# Binding along a strand edge of a Deinococcus protein

The surface we are concerned with belongs to an alkaline shock protein-related protein from Deinococcus. It takes in the edge of a β-sheet, the helix lying beside it and the neighbouring loops. An 85-residue minibinder covered this patch, running its strand 3 along the sheet edge and resting its helix 2 against the loops and the start of the target's helix.

Here is the target: MATPEVDISKSVLLDIAATTLEGIEGTEIAAAPLKMGEVIRNQPGSRRPRALRVTREGQDVTVDLGLNVDYGRNLLAVSQQAQRAVRENIELMTGLKVRAVNVAVQGVCLPRGQAS

And here is the starting binder: SERFWRRRAREIRRASPNIDIDLRRLGRDEFRLFVIVRLRGRDENGRPIRVIIVFDLTFDSAVPEYARYITDLLANLLEFARQPQ

Folding the sequences together gives this model.
């Protein structure tokens, strides 16, 4: 028996991703635009755009996110942690399939110096 | 350090076809490191997941913390590039 489809909005998916990322120490979601080689199009009226984008095709989800990472963290390890955590939480909470979580590290936060 | 970083980048490219890496000088002490790491994975049902990680970092090479961090990042990437899939 198929379960009724629940209409899960992009807003819910964005909230799951953002909340998941808040649980990863030493990271923050970067400001838009996403630096993945594409220009992010912001809709009029958007508040504080974040480098976080969710694309949905039916039951398949793609997440694109940009991070700033604290100095001293292993960038590759943190990126893979973010990828796994976001995929797992979206799939657990919604039942949708996550096709990809793409991560761009866009900045490194220095503790006492200029950020780049 | 630029010569060292470029040698490391070449080693990473040689070690893995799934990593693209470019180090570009933007000024006297300013560089942009651009890296794409392409990962393969499967979900719980065996469906392929295509996943990328991008490092797009502009940094001042005269700041020792940045120079050290880039050096460490490239070392971590090389170690990753040499692991079996």
């Amino acid at each position: 028996m198929a379960t009724p489809e629940v209409d899960i909005s992009k807003s819910v998916l964005l909230d799951i991703a953002a909340t998941t990322l808040e649980g990863i120490e030493g990271t923050e979601i970067a400001a838009a635009p996403l630096k993945m080689g594409e220009v992010i199009r912001n809709q009029p009226g958007s508040r504080r755009p974040r480098a976080l984008r969710v694309t949905r095709e039916g039951q398949d989800v793609t997440v694109d996110l940009g991070l700033n990472v604290d100095y001293g963290r292993n960038l590759l390890a943190v990126s893979q942690q973010a990828q796994r955590a976001v995929r797992e939480n979206i799939e657990l909470m919604t039942g949708l399939k996550v096709r990809a979580v793409n991560v761009a590290v866009q900045g490194v936060c220095l503790p006492r110096g200029q950020a780049s | 350090s630029e010569r060292f970083w470029r040698r490391r980048a070449r080693e990473i490219r040689r070690a893995s076809p799934n990593i693209d890496i470019d180090l570009r000088r933007l000024g006297r002490d300013e560089f942009r490191l651009f890296v794409i790491v392409r990962l393969r994975g499967r979900d719980e049902n065996g469906r392929p997941i295509r996943v990328i990680i991008v490092f797009d970092l502009t940094f001042d090479s005269a700041v020792p913390e940045y120079a050290r961090y880039i050096t460490d990042l490239l070392a971590n990437l090389l170690e990753f590039a040499r692991q079996p899939q």

Every structure and outcome here was computed, and no affinity was measured. Each candidate was made from, and compared with, the best design up to that point, which I'll call the reference. Mutations always refer to the binder.

## Strand 3 and its neighbour

We begin with L39S in strand 2 and L57N in strand 3. For this candidate, we'd expect weaker binding than the reference's. The binder's L57 had rested against target V105 and G107, whereas asparagine only grazed them, and serine gave up L39's faint contact with the target helix. Losing nonpolar contact plausibly hurt, though the two mutations weren't separated.

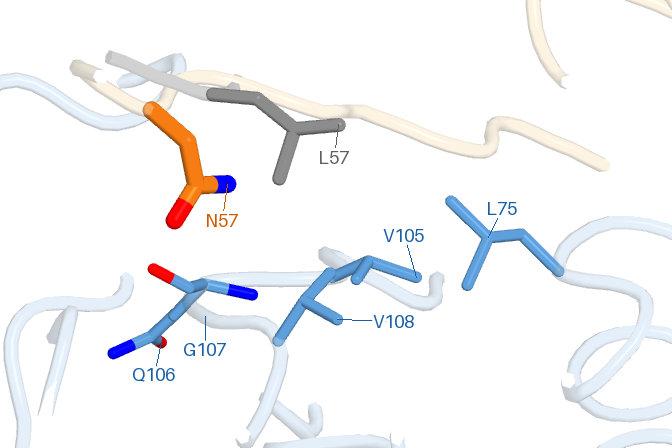
L57N beside target V105, Q106 and G107, with the old side chain in gray, the new one in orange and target residues in blue. Here and below, any dashes link polar atoms that lie close in one sampled model; only those that persist from model to model count as bonds in the text.

The next candidate, I53E in strand 3, was predicted to leave the binder far less able to bind. Isoleucine had lain against S79 and Q83 on the target helix, and with glutamate the binder could no longer be placed reliably. A charge was probably costly to bury there.

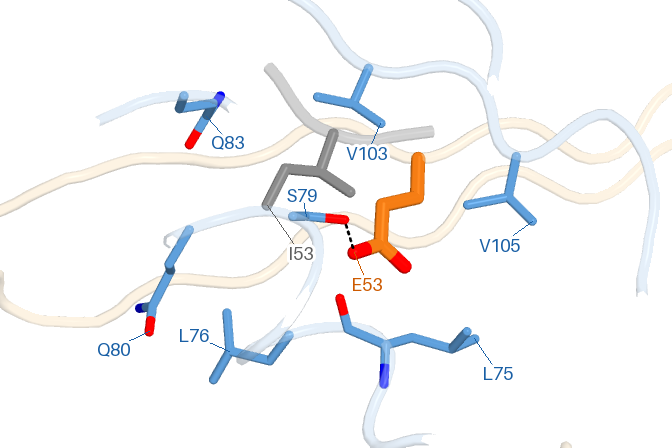
I53E near target S79, Q80, Q83 and V103.

For this binder, I49K, earlier in the same strand, greatly hindered predicted binding. Isoleucine had only brushed target R87 and R99, yet the lysine variant gave no trustworthy arrangement of the complex. Repulsion from those arginines would be a reasonable guess.

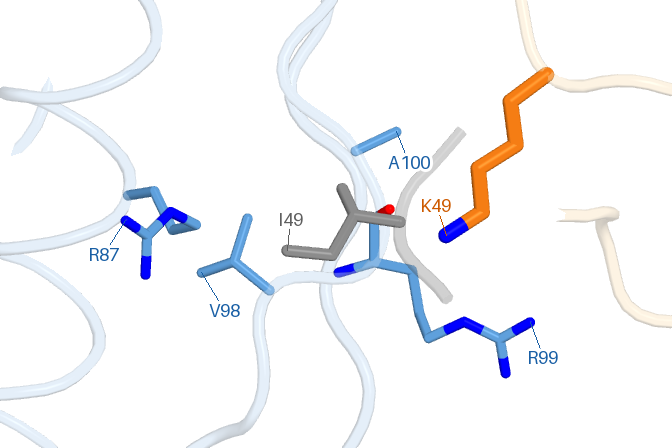
I49K, laid onto the earlier design's pose, with target R87, V98, R99 and A100.

## Helix 2 and the middle of strand 3

Given E65V, in helix 2, the model expected diminished binding. Glutamate had touched target Y71 and L110, while the shorter valine reached only L110. The binder's Y66 also lost its contact with that leucine, and its R47 traded a salt bridge with target D60 for a place near the like-charged target K97. The cost may thus have been spread across the interface.

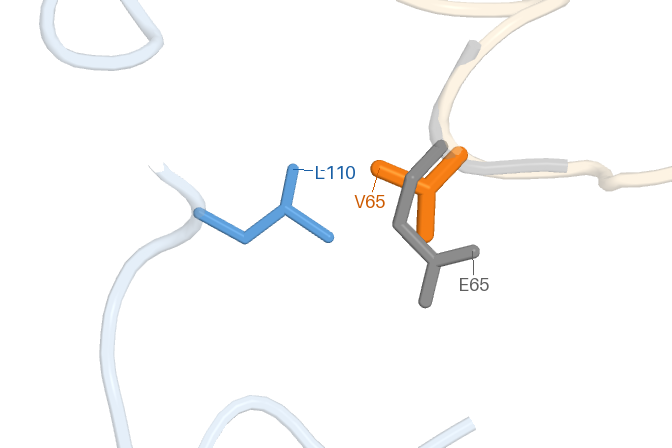
E65V beside target L110, with the old binder laid onto the new pose.

The V54T candidate, back in strand 3, showed improved binding in the predictions. Threonine resembles valine in shape, and it kept both the backbone hydrogen bonds to target V103 and V105 and the contact with target A104. The differences lay nearby. The binder's R50 and I52 gained backbone pairing with target V101, although some contacts with target Q83 and N102 fell away. Longer strand pairing may explain the gain. V54T went into the reference.

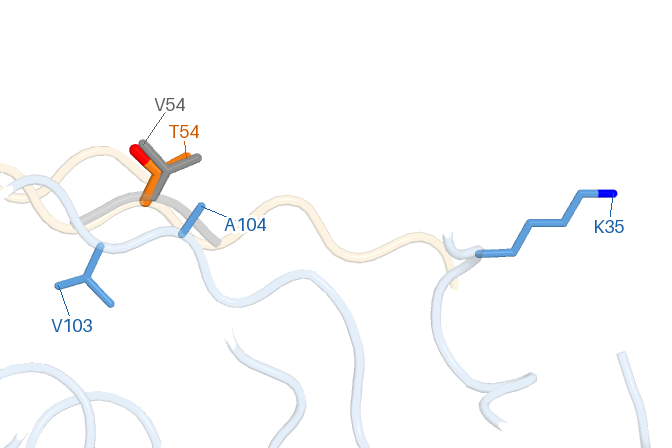
V54T with target K35, V103 and A104.

The Y66M candidate, set against that new reference, was computed to be a weaker binder. Here in helix 2, tyrosine had leaned on target L110. Methionine met target V108 instead, and the binder's I53 lost touch with target Q80. Perhaps a broad ring suited this loop better than a flexible chain.

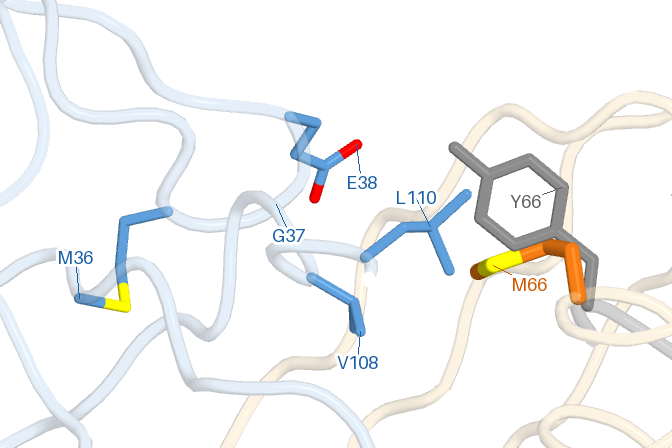
Y66M with target V108 and L110, and M36 to E38.

Then came I52T and F55M together, both in strand 3. For this pair, we'd expect stronger binding than the reference's. Threonine kept the backbone pairing with target V101 and V103 and added a hydrogen bond to target N102, a suitable partner for a small polar side chain. Methionine occupied the same nonpolar patch as phenylalanine, on target L75, L76 and V105. The new bond is an appealing explanation, but neither mutation was tried alone. Both were carried forward.

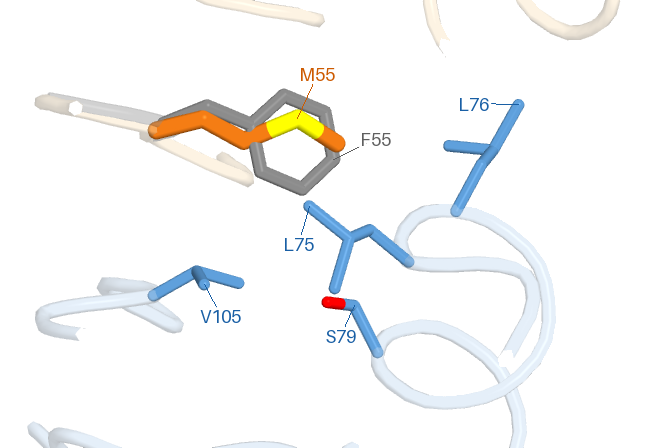
F55M among target L75, L76, S79 and V105.

The I53R candidate was thought, on the modelling, to be far less able to bind. Isoleucine had been sitting against target S79 and Q80, and with arginine the binder's placement became uncertain. Charges of both signs had now fared badly here, which suggested a need for a compact nonpolar side chain.

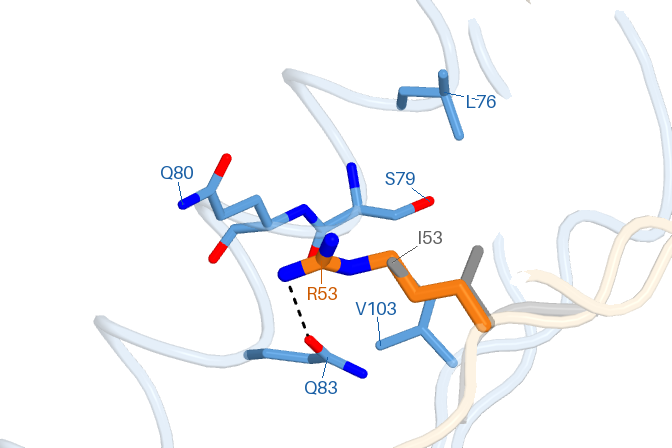
I53R near target L76, S79, Q80 and Q83.

In helix 2, L73K severely hindered predicted binding. Lysine still touched target L75, as leucine had, but the binder's E65 lost its hold on target Y71, and its Y69 came away from target G72. Putting a charge beside a leucine may have unsettled the way this helix sat on the loop.

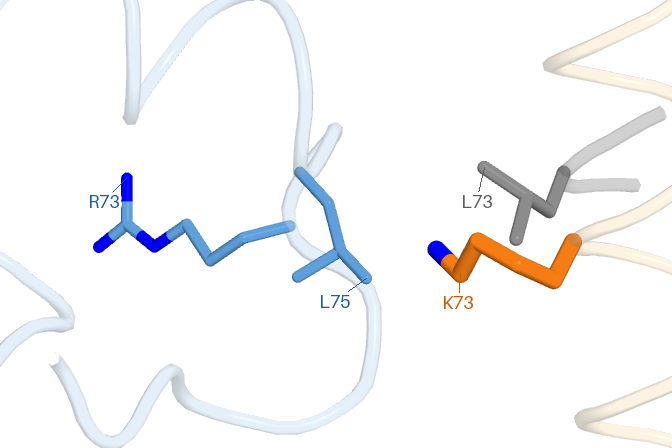
L73K beside target R73 and L75.

Given E65I and F80Y, at opposite ends of helix 2, the model expected diminished binding. Isoleucine touched target Y71, L110 and Q114 but lacked the backbone hydrogen bond that E65 had made with Y71. Tyrosine met target L76 just as phenylalanine had. The lost bond may have mattered, and E65V had also lost ground, but a cost from the added hydroxyl at 80 couldn't be excluded.

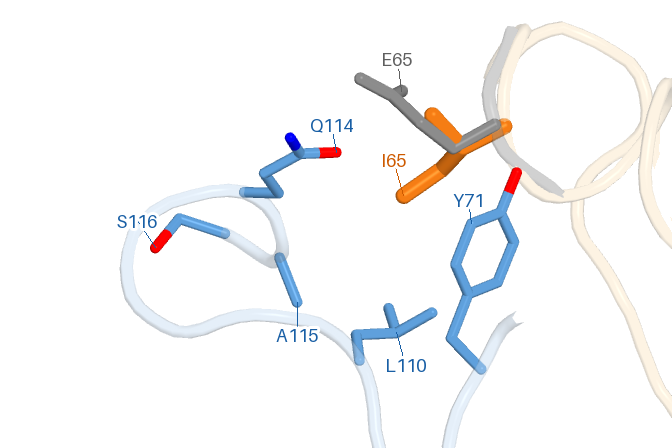
E65I with target Y71, L110 and Q114.

## Along the strand pairing

The R50Q candidate, in strand 3, showed sharply reduced binding in the predictions. Glutamine kept arginine's backbone pairing with target R99 and V101, and even added a contact with target A100. The mutation removed a positive charge, but the contacts didn't explain so large a drop.

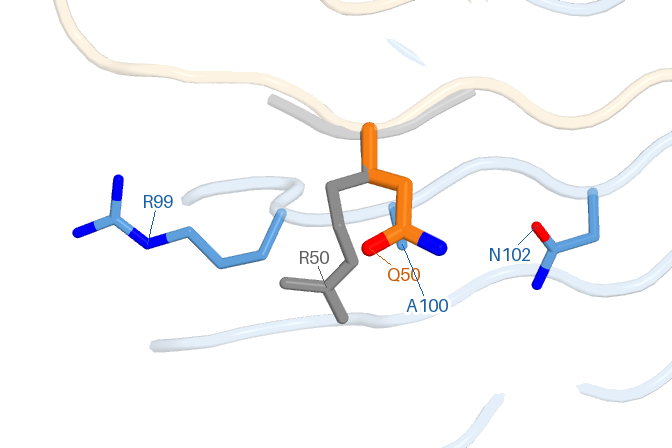
R50Q beside target R99, A100 and N102.

The candidate with L39H in strand 2 and D56E in strand 3, set against the reference, was a far weaker binder by prediction. Aspartate had paired through its backbone with target V105, which glutamate only skimmed, and histidine lost leucine's slight touch on target Q80. Further along, the binder's R50 and T52 lost their pairing with target V101. Disturbed strand pairing seemed the likely cause, though this candidate alone couldn't say which mutation was responsible.

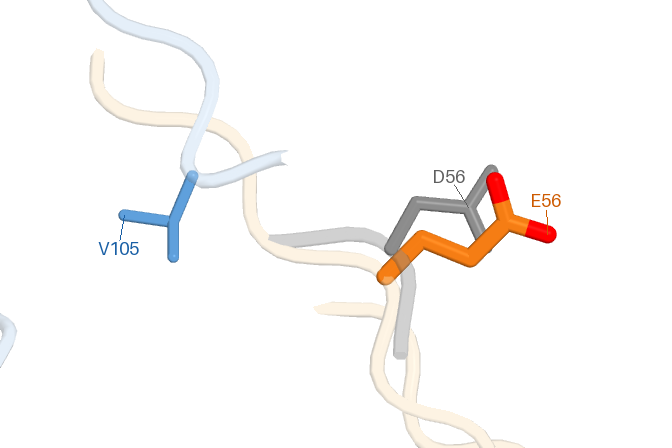
D56E beside target V105.

For V51D, in strand 3, we'd expect binding far stronger than the reference's. Valine had simply rested on target Q83. Aspartate kept that contact, formed a salt bridge with target R87, and both touched target V101 and hydrogen-bonded to its backbone. The binder's R50 and T52 gave up their pairing with V101, while T52 gained backbone hydrogen bonds to target Q83 and N102. Apparently a short polar side chain could satisfy groups that valine's could not. V51D joined the reference.

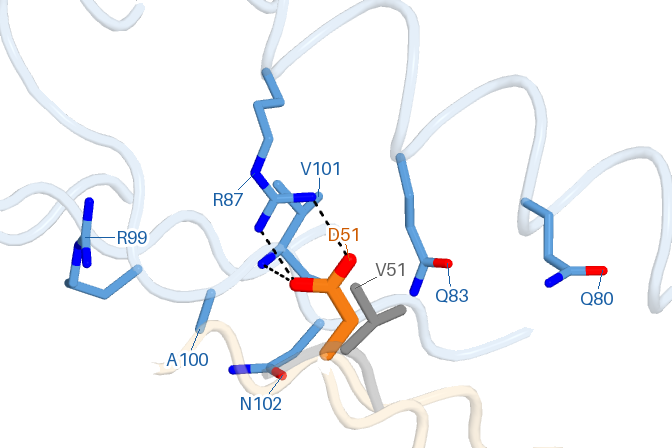
V51D among target Q83, R87 and V101.

## The flanks and the central strand

The N76T candidate, in helix 2, was predicted to leave the binder about as able to bind as before. Asparagine had touched target N74, and threonine touched target L76 instead. That looked like an even exchange, and the reference kept its asparagine.

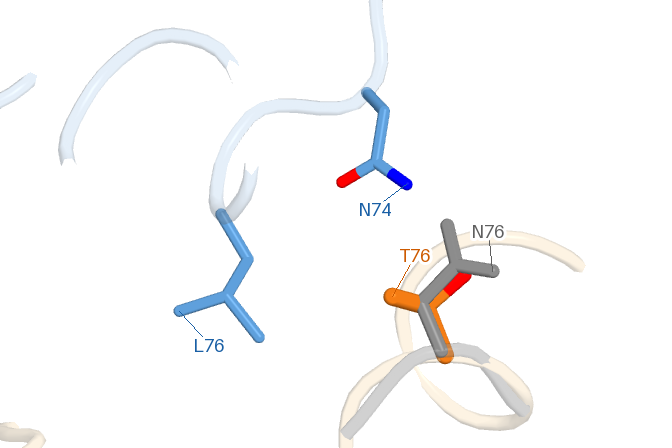
N76T with target N74 and L76.

For this binder, D51N was essentially neutral for predicted binding. Asparagine lost the salt bridge to target R87 but kept the contacts with target Q83 and V101, including the hydrogen bond to V101's backbone. This suggested that hydrogen bonding mattered more than charge at 51, with one caution: the binder's E44 took over the bridge to R87 and may have compensated. Aspartate stayed.

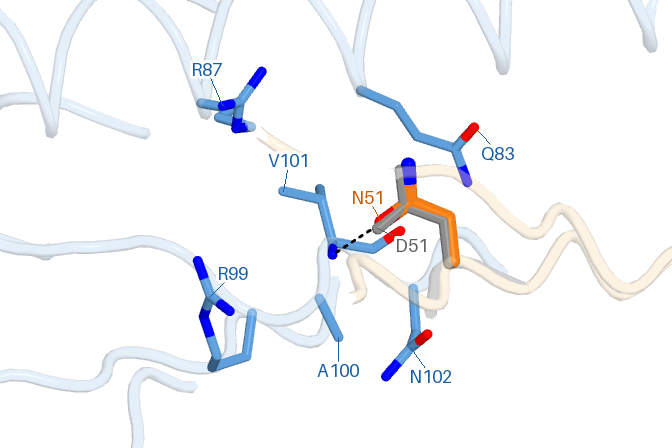
D51N among target Q83, R87 and V101.

Given T54I, the model expected largely unaltered binding. Isoleucine preserved the backbone bonds to target V103 and V105 and added a contact with target M36. So threonine's hydroxyl seemed dispensable, at least in this background, and polarity alone was an unlikely reason for its earlier advantage over valine. The reference retained threonine.

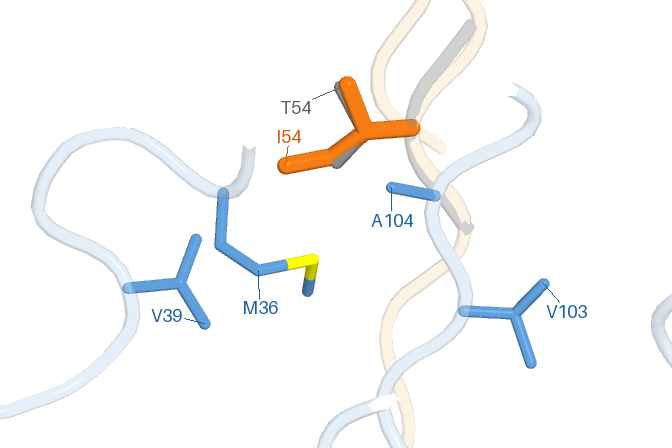
T54I with target M36, V39, V103 and A104.

The candidate combining L39H and D43Q, both in strand 2, showed about the same predicted binding. Histidine lost leucine's contact with target Q80. Glutamine replaced a salt bridge to target R99 with a hydrogen bond to target E91, and the binder's E44 lost its bridge to target K97. Neither mutation was kept. Since L39H was tolerated here, D56E became the likelier cause of the earlier drop, although the backgrounds differed.

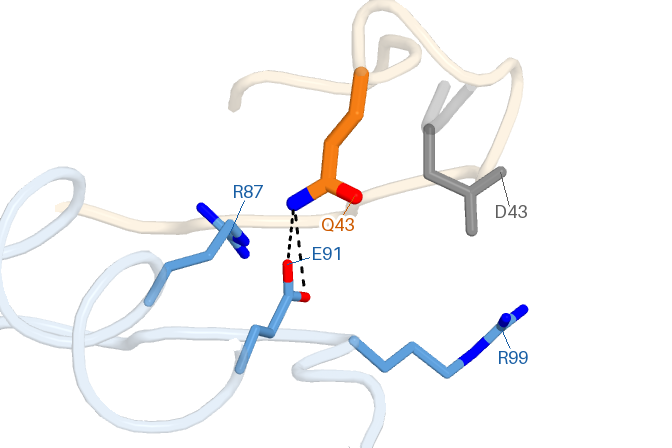
D43Q near target R87, E91 and R99.

The A75R candidate, set against the reference, was modelled as a roughly equivalent binder. Neither alanine nor arginine made a lasting contact with the target from this spot on helix 2, which probably explains why a large charged side chain mattered so little. The alanine remained.

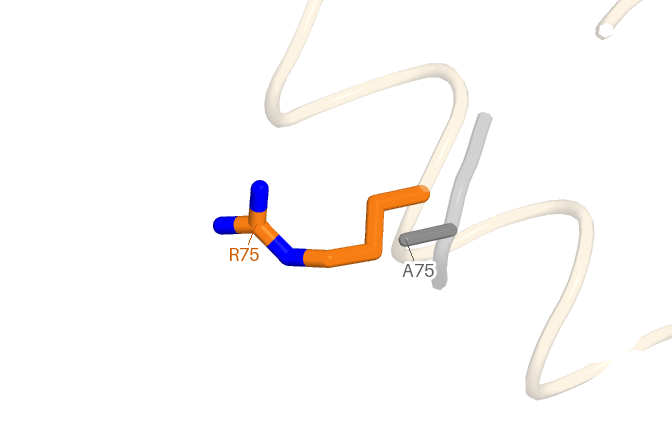
A75R, with no target residue close enough to be drawn.

## The interface as a whole

The best design overall was the one that emerged with V51D, which also carried I52T, V54T and F55M. Its predicted binding was far better than the starting binder's, and its interface was modelled with confidence.

Here is its sequence: SERFWRRRAREIRRASPNIDIDLRRLGRDEFRLFVIVRLRGRDENGRPIRDTITMDLTFDSAVPEYARYITDLLANLLEFARQPQ

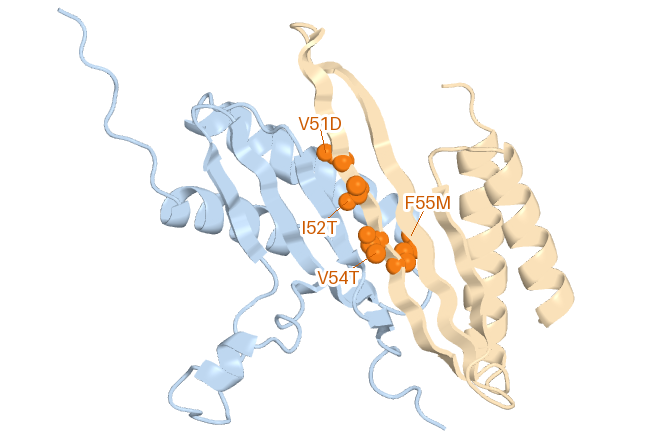
The final complex, with the target in pale blue, the binder in pale orange and the side chains that differ from the start as orange spheres.

So what did this target want? The predictions favored a binder strand, from position 50 to 55, paired with the target's edge between R99 and V105. At binder position 51, they favored a short hydrogen-bonding side chain, aspartate or asparagine, that reached the backbone of target V101. At 53, they favored isoleucine against the target helix, and at 54 either threonine or isoleucine served. Threonine at 52, facing target N102, and methionine at 55, on the target's nonpolar patch, were favored as a pair.

On the binder's helix 2, the predictions favored keeping glutamate at 65, tyrosine at 66 and leucine at 73, facing target Y71, L110 and L75 respectively. The binder's Y69 also lay broadly across this region, though it was never varied. Binder positions 75 and 76 tolerated the substitutions tried, as did 39 and 43 when changed together.

What the predictions most disfavored in the binder was a charge of either sign at 53, lysine at 49 or 73, and glutamine in place of arginine at 50. D56E and L57N also looked best avoided, although each was seen only alongside another mutation. Polar side chains seemed to pay most clearly where the target offered a partner within reach, as at 51, while just two residues along, the predictions favored staying nonpolar.